A binder for this site on the PemK/MazF family toxin of a Lactobacillales type II toxin-antitoxin system had to cover exposed hydrophobic side chains while accommodating the charges and polar backbone interspersed among them. All structures and binding effects described here were computed, not measured, and reflect a structure prediction model's assessment of the interface.

Target sequence: MDYPKQKDIVWLDFDPARGKEIQKRRPGLVVSKNNFNQYTGFCLICPITSTERKFDTYIKIKEPQIISGQVVTHQLRSIDYTARNIIKIEQCDILTWVDVLEVLDMFL

Starting minibinder, 89 residues: MTVIEAFDAYIRENYPPEHAERFFREKYRRARRVREDGQSVLAAYAAFMNIAAVAAGGPQPPELDPEDPPEEVLARGGDYFLRFLRENR

Predicted starting complex, target first:
């Protein structure tokens, strides 16, 4: 039913049950295809950072609404979203998505 | 064999030839652009090793910092990639 959709920008809790400091939510971009997400219970997510780096695989969000920063495509993660608190924030703008796909297209 | 050679072999073996050739052609174009931007081709290889392994079901990749010496960046991504190759055989 509710599963992450490709191009969703989401909040991801890294470790909500630990006795550490306040939970850190990290934004991420869902890059895996909808049918993969729906039928496997997993998705591939690239973290988004506010730190600017000169790395070919950092993709700046071109038309930010809620989340700004850079998509870090080489730090993509396979996430079991059924076991994590993933919350949709917005959908990634098309200009940013095209640039992300240019890096990832062969691998997806 | 170097980790770069292992990565290139992996790409050629696991992707359609047209896609692999496009990836390598873009690698040469990226090398020129990377130099103009003050980045390292070695670091770019490490980033693509991370992407390729995770897309194929590999574990969480290491963080890569472009401010680190390029050889260290390549070693971190390369060690991860070589481990992925061993564990997924």
């Amino acid at each position: 039913m509710d599963y992450p959709k490709q191009k969703d920008i989401v909040w991801l809790d890294f470790d909500p049950a630990r006795g550490k400091e306040i939970q850190k939510r990290r934004p991420g971009l869902v890059v895996s295809k909808n049918n993969f997400n729906q039928y496997t219970g997993f998705c591939l997510i690239c973290p988004i950072t506010s730190t600017e780096r000169k790395f070919d695989t950092y993709i700046k969000i071109k038309e930010p609404q809620i989340i700004s920063g850079q998509v870090v495509t080489h730090q993509l993660r396979s996430i079991d979203y059924t076991a994590r608190n993933i919350i949709k924030i917005e959908q990634c703008d098309i200009l940013t998505w095209v640039d992300v796909l240019e890096v990832l297209d062969m691998f997806l | 064999m170097t980790v770069i050679e292992a990565f290139d072999a992996y790409i050629r073996e696991n992707y359609p030839p047209e896609h692999a050739e496009r990836f390598f052609r873009e690698k040469y174009r990226r090398a020129r652009r990377v130099r103009e931007d003050g980045q390292s081709v070695l670091a770019a290889y490490a980033a693509f090793m991370n992407i390729a392994a995770v897309a194929a079901g590999g574990p969480q990749p290491p963080e890569l910092d472009p401010e680190d010496p390029p050889e260290e960046v390549l070693a971190r991504g390369g060690d991860y990639f070589l481990r992925f190759l061993r564990e997924n055989r």

Each mutant was made from the reference, the best binder up to that point, and compared with it.

Asp65Ile + Pro66Ala altered a binder loop in which Asp65 grazed target Arg53 and Pro66 rested on target Arg53 and Phe55. The mutant ranked far lower and could not be placed reliably. Losing proline's rigidity may have loosened the loop.

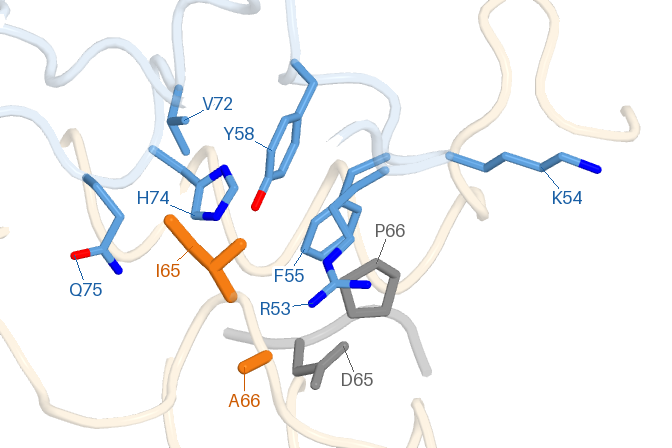
Asp65Ile + Pro66Ala near target Arg53 and Phe55, with old side chains gray, new ones orange and target residues blue. Each close-up shows one of several predicted models, with close polar atoms joined by dashes; some don't hold up in repeat predictions, and the text doesn't count them.

In Asn50Leu + Ala55Leu + Gln60Pro, the original residues had hydrogen-bonded to the backbone of target His74, touched target Phe107 and lain against target Arg77, respectively. Computed binding rose sharply, and this mutant became the reference. On helix 3, Leu50 stayed against target His74 and Leu55 reached target Leu76, Phe107 and Leu108, while loop residue Pro60 only brushed target Arg77. Better hydrophobic coverage plausibly contributed, although no substitution was tested alone.

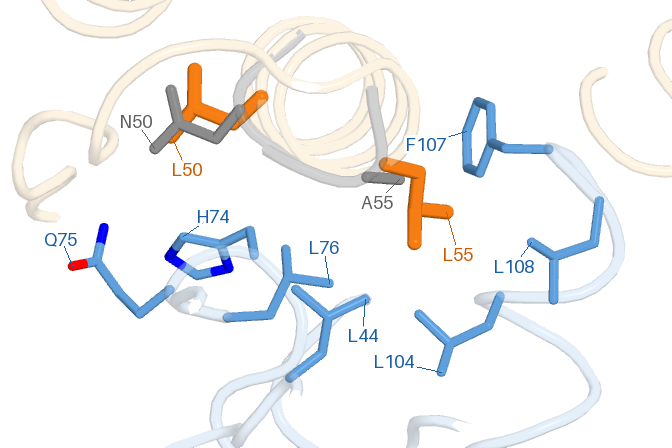
Asn50Leu + Ala55Leu beside target His74, Leu76, Phe107 and Leu108.

His19Leu + Phe23Met + Glu26Val changed helix 2. His19 had bonded to the backbone of target Leu108, Phe23 had covered target Met106 and Phe107, and Glu26 had touched target Met106 near the like-charged Glu102. Predicted binding was much weaker, with no dependable pose. Losing a hydrogen bond and an aromatic ring perhaps outweighed any relief of repulsion.

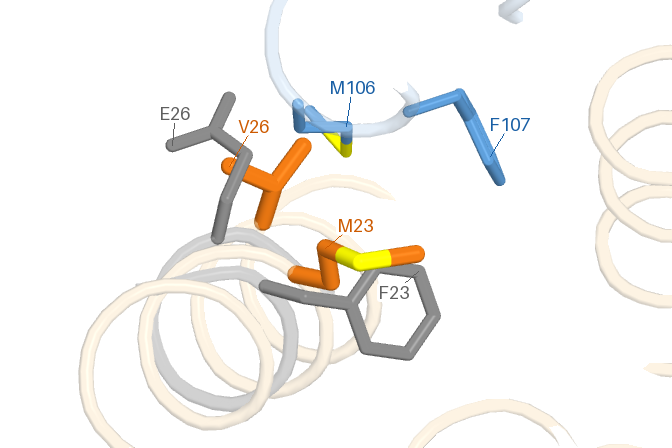
Phe23Met + Glu26Val with target Met106 and Phe107.

Leu50Tyr + Leu64Val replaced two leucines that contacted target His74, the latter also meeting target Phe55. The pair ranked far worse, and its placement was uncertain. Tyrosine may have been too bulky, or valine too short.

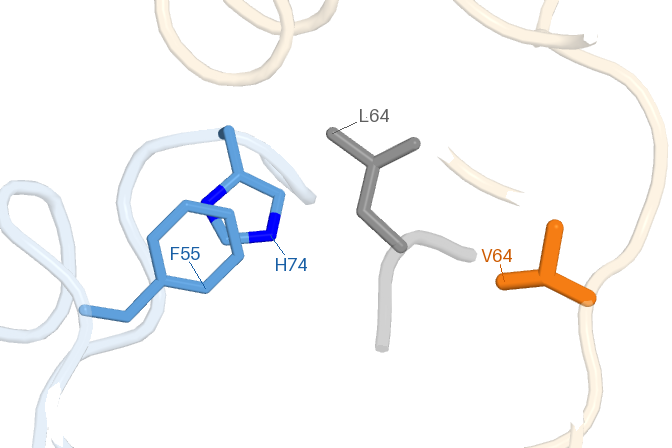
Leu64Val beside target Phe55 and His74.

His19Arg + Lys27Leu + Asp37Glu involved the histidine bonded to target Leu108, a lysine skimming target Met106 and an aspartate without stable contacts. Computed binding fell steeply. Arg19 kept the backbone bond, and neither Leu27 nor Glu37 engaged the target, but binder Arg30 and Arg33 lost their salt bridges to target Glu102 and Asp56. The cost may therefore have been indirect.

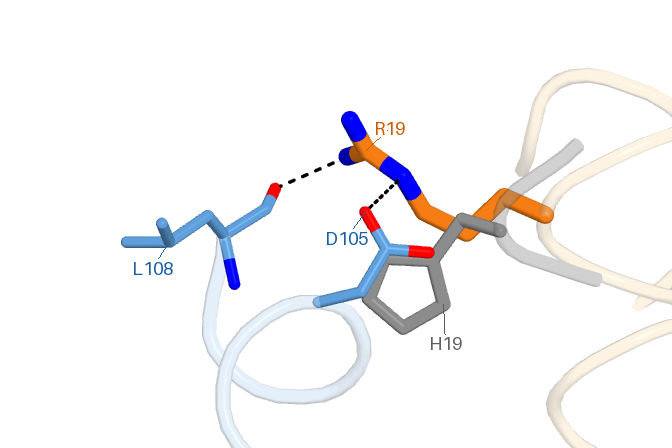
His19Arg near target Asp105 and Leu108.

Phe7Glu + Leu50Phe + Glu63Asp exchanged the leucine on target His74 and two marginal contacts, Phe7 with target Phe107 and Glu63 with target Gln75. It ranked much lower and gave no trustworthy complex. A charge at position 7 could have destabilized the binder, or Phe50 could have crowded the target.

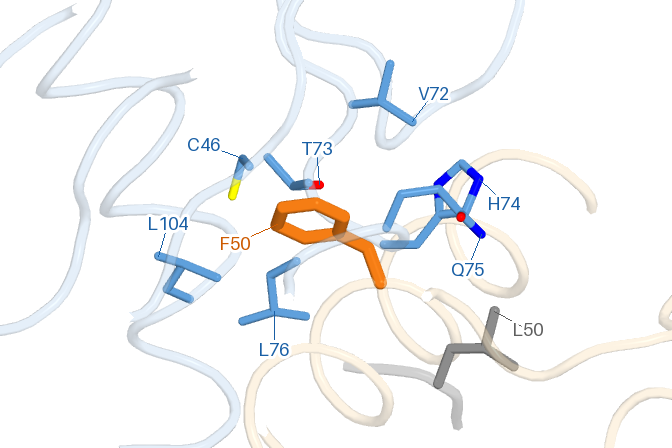
Leu50Phe with target Thr73, His74, Gln75 and Leu76.

Ala43Gly + Phe48Tyr + Leu50Arg lay along helix 3, where Ala43 met target Phe55, Phe48 met target Thr57, Met106 and Phe107, and Leu50 met target His74. The mutant was predicted to bind far more weakly. Its geometry was unresolved, but glycine tends to weaken helices, and a hydroxyl or charge is costly to bury.

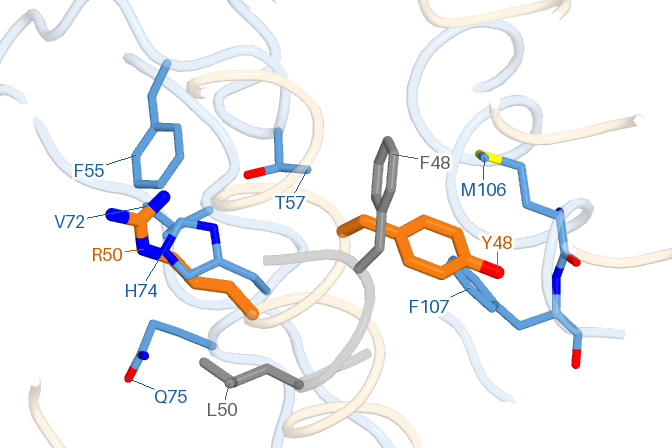
Phe48Tyr + Leu50Arg among target Thr57, His74, Met106 and Phe107.

Before Ile51Leu + Ala52Leu, the isoleucine sat among target Thr73, His74, Leu76 and Phe107, with the alanine also against Phe107. The ranking dropped a long way, and no convincing pose emerged. Because both positions stayed hydrophobic, a mismatch of shape seemed likely.

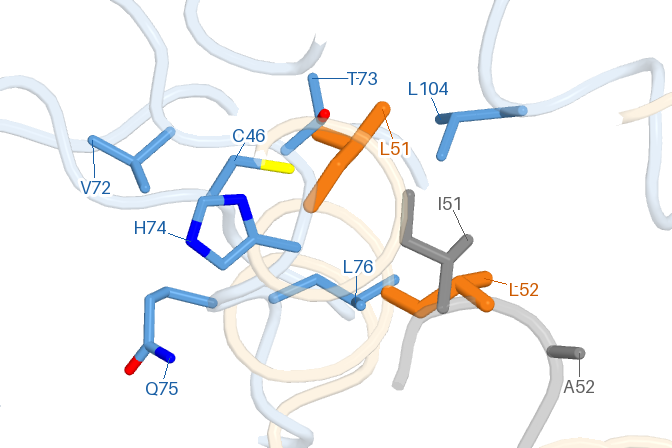
Ile51Leu + Ala52Leu beside target Thr73, His74 and Leu76.

Phe48Leu + Glu63Trp replaced the ring spanning target Thr57, Met106 and Phe107 and the glutamate bordering target Gln75. Computed binding went far down, leaving the contacts undefined. Leucine may have underfilled the ring's space, though the tryptophan could also have interfered.

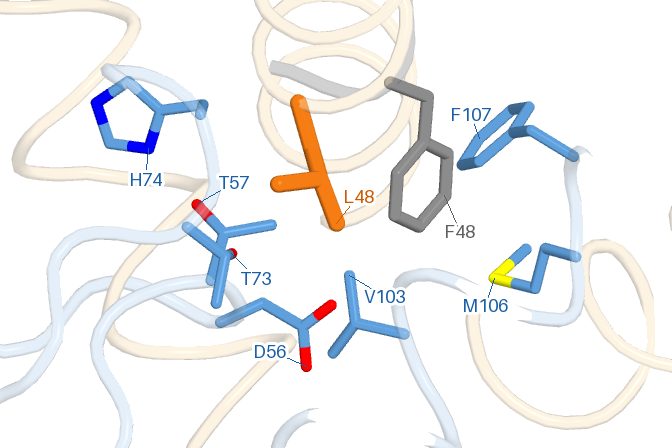
Phe48Leu with target Thr57, Met106 and Phe107.

Phe48Met + Ile51Leu + Glu63Phe changed those same positions together with the isoleucine adjoining target Leu76 and Phe107. It ranked far below the reference, without a reliable pose. Reshaping two central side chains probably disturbed their fit around target Phe107.

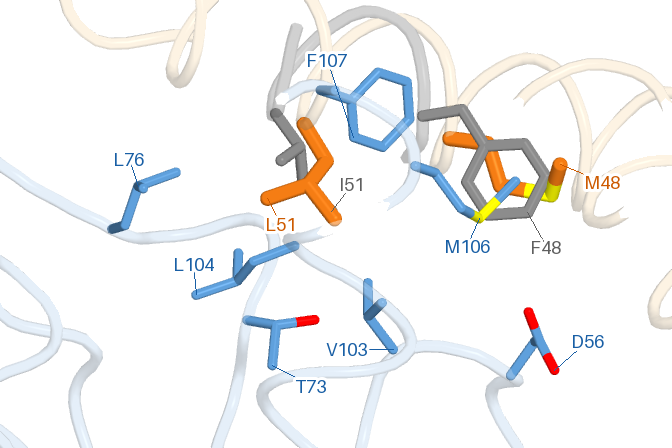
Phe48Met + Ile51Leu near target Leu76, Met106 and Phe107.

Glu26Asp + Leu64Glu shortened the acid on target Met106 and charged the position against target Phe55 and His74. Predicted binding weakened greatly. Glu64 hydrogen-bonded to target Tyr58 and His74 but left Phe55, Asp26 made no lasting contact, and binder Arg30 lost its bridge to target Glu102. The new bonds apparently did not repay these losses.

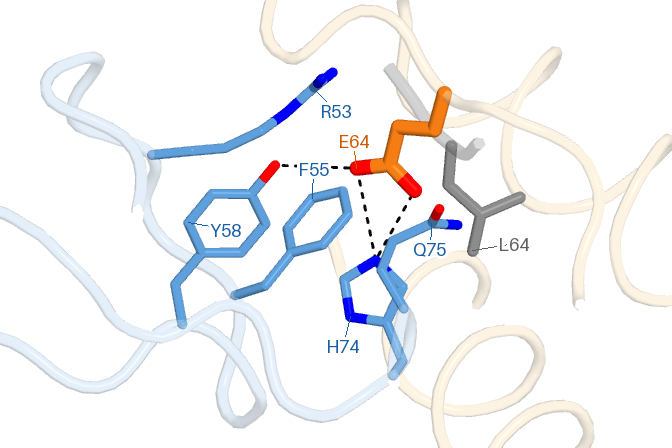
Leu64Glu among target Phe55, Tyr58, His74 and Gln75.

In Glu26Val + Gln39Asp, the glutamate had touched target Met106, while the loop glutamine had lain on target Lys54 and Phe55 and bonded to the Asp56 backbone. This mutant ranked much worse and had no well-defined pose. Aspartate lacks glutamine's hydrogen-bond donor and might have been repelled by target Asp56.

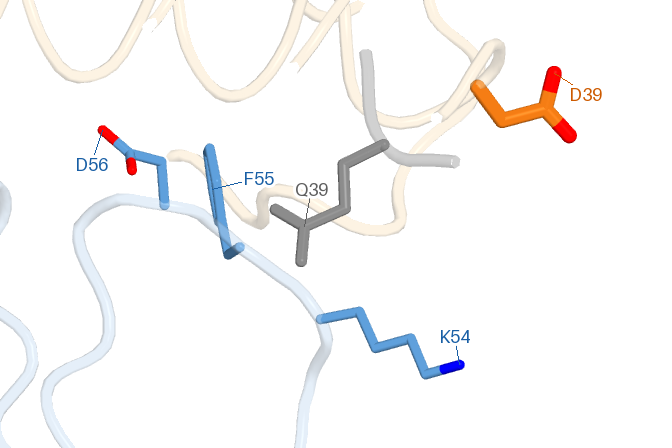
Gln39Asp beside target Lys54, Phe55 and Asp56.

His19Lys + Lys27Leu + Ala43Tyr altered contacts with target Leu108, Met106 (a faint one) and Phe55, respectively. Computed binding was essentially unchanged, so the reference was kept. Lys19 bonded to the backbones of target Phe107 and Leu108, and Tyr43 lay on target Phe55. Any gain may have been offset as binder Leu50 left target His74 and binder Leu64 left target Phe55.

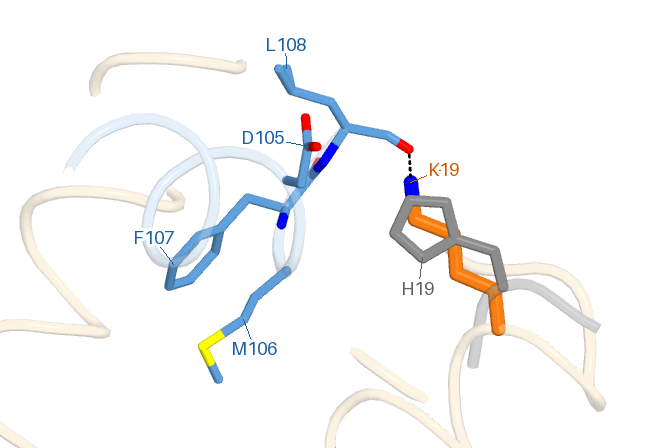
His19Lys with target Phe107 and Leu108.

Glu26Asn + Lys27Arg + Leu50Pro replaced two neighbors of target Met106 and the leucine on target His74. It ranked far lower, with its position on the target undetermined. Proline, which lacks a backbone amide hydrogen, probably disrupted helix 3.

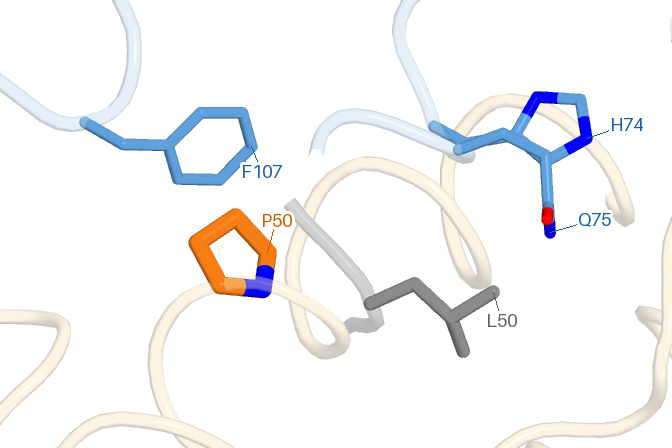
Leu50Pro near target His74, Gln75 and Phe107.

Ala9Arg + His19Arg + Leu50Asn changed a helix 1 alanine outside the interface, the histidine on target Leu108 and the leucine on target His74. Binding was predicted to be much weaker, and no credible pose was available to explain it. Restoring asparagine may have cost helix stability, although the starting design had accommodated it.

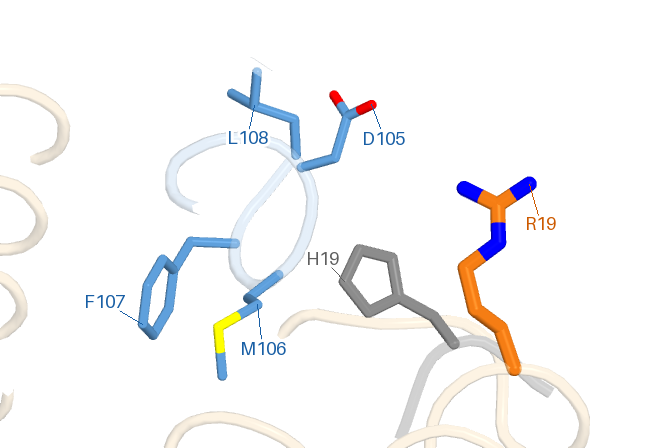
His19Arg alongside target Met106, Phe107 and Leu108.

His19Arg + Ala44Leu replaced that same histidine and a helix 3 alanine that scarcely reached target Phe55 and Asp56. The mutant ranked higher and became the reference. Arg19 bonded to the backbone of target Phe107, Leu44 settled against target Phe55 and Asp56, and binder Leu64 gained a backbone hydrogen bond to target His74. Since Arg19 had also appeared in two poorly ranked mutants, gap filling by Leu44 was the likelier cause, though it was not isolated.

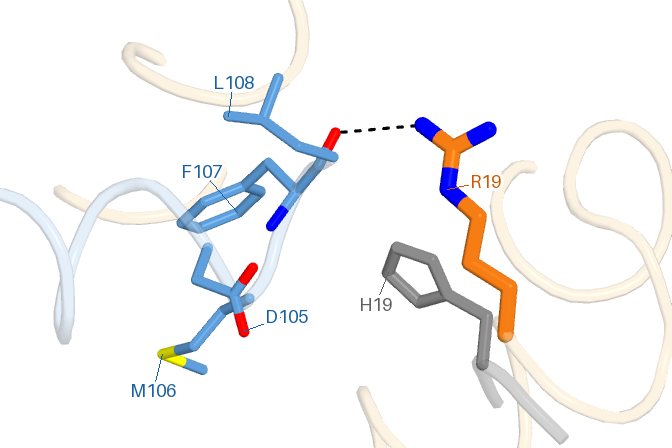
His19Arg with target Asp105, Met106, Phe107 and Leu108.

Ile51Trp + Pro60Asp enlarged the residue among target Thr73, His74, Leu76 and Phe107 and replaced a proline with no persistent contact. Computed binding dropped sharply. Trp51 additionally reached target Thr57, Val103 and Leu104 and bonded to the Thr73 backbone, and Asp60 met target Arg77. However, binder Tyr15 lost target Phe107 and binder Leu44 lost target Phe55, suggesting that the large ring displaced other packing.

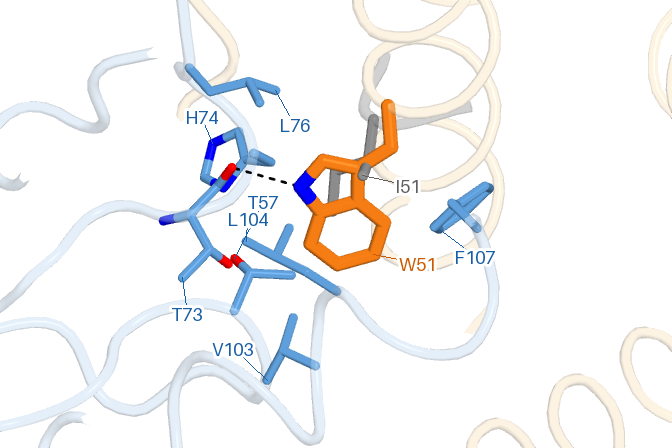
Ile51Trp among target Thr73, Leu76, Val103 and Phe107.

The best design overall carried His19Arg + Ala44Leu + Asn50Leu + Ala55Leu + Gln60Pro. It ranked far above the start, and its interface was predicted with confidence.

Final sequence: MTVIEAFDAYIRENYPPERAERFFREKYRRARRVREDGQSVLALYAAFMLIAAVLAGGPPPPELDPEDPPEEVLARGGDYFLRFLRENR

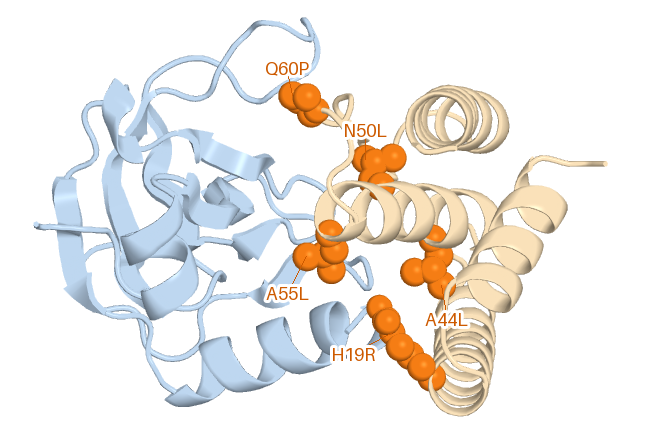
The final complex, with the target pale blue, the binder pale orange and side chains differing from the start as orange spheres.

The predictions favored a closely fitted hydrophobic center, with binder Phe23, Phe48, Ile51, Ala52 and Leu55 around target Leu76, Met106 and Phe107, and binder Leu44, Leu64 and Pro66 covering target Phe55 and His74. Leucine was also preferred at binder position 50, although it was not among the final contacts. At the rim, the favored design offered hydrogen-bond donors to the target backbone (Arg19, Arg22 and Gln39) and complementary charges, with Arg30 and Arg33 facing target Asp56 and Asp65 and Glu67 facing target Arg53.

The predictions disfavored mutants that reshaped binder Phe48 or Ile51, replaced Leu50, or put acids at positions 39 or 64, although each of these substitutions was tested only alongside others. Added contacts were no guarantee of tighter predicted binding when existing packing was lost.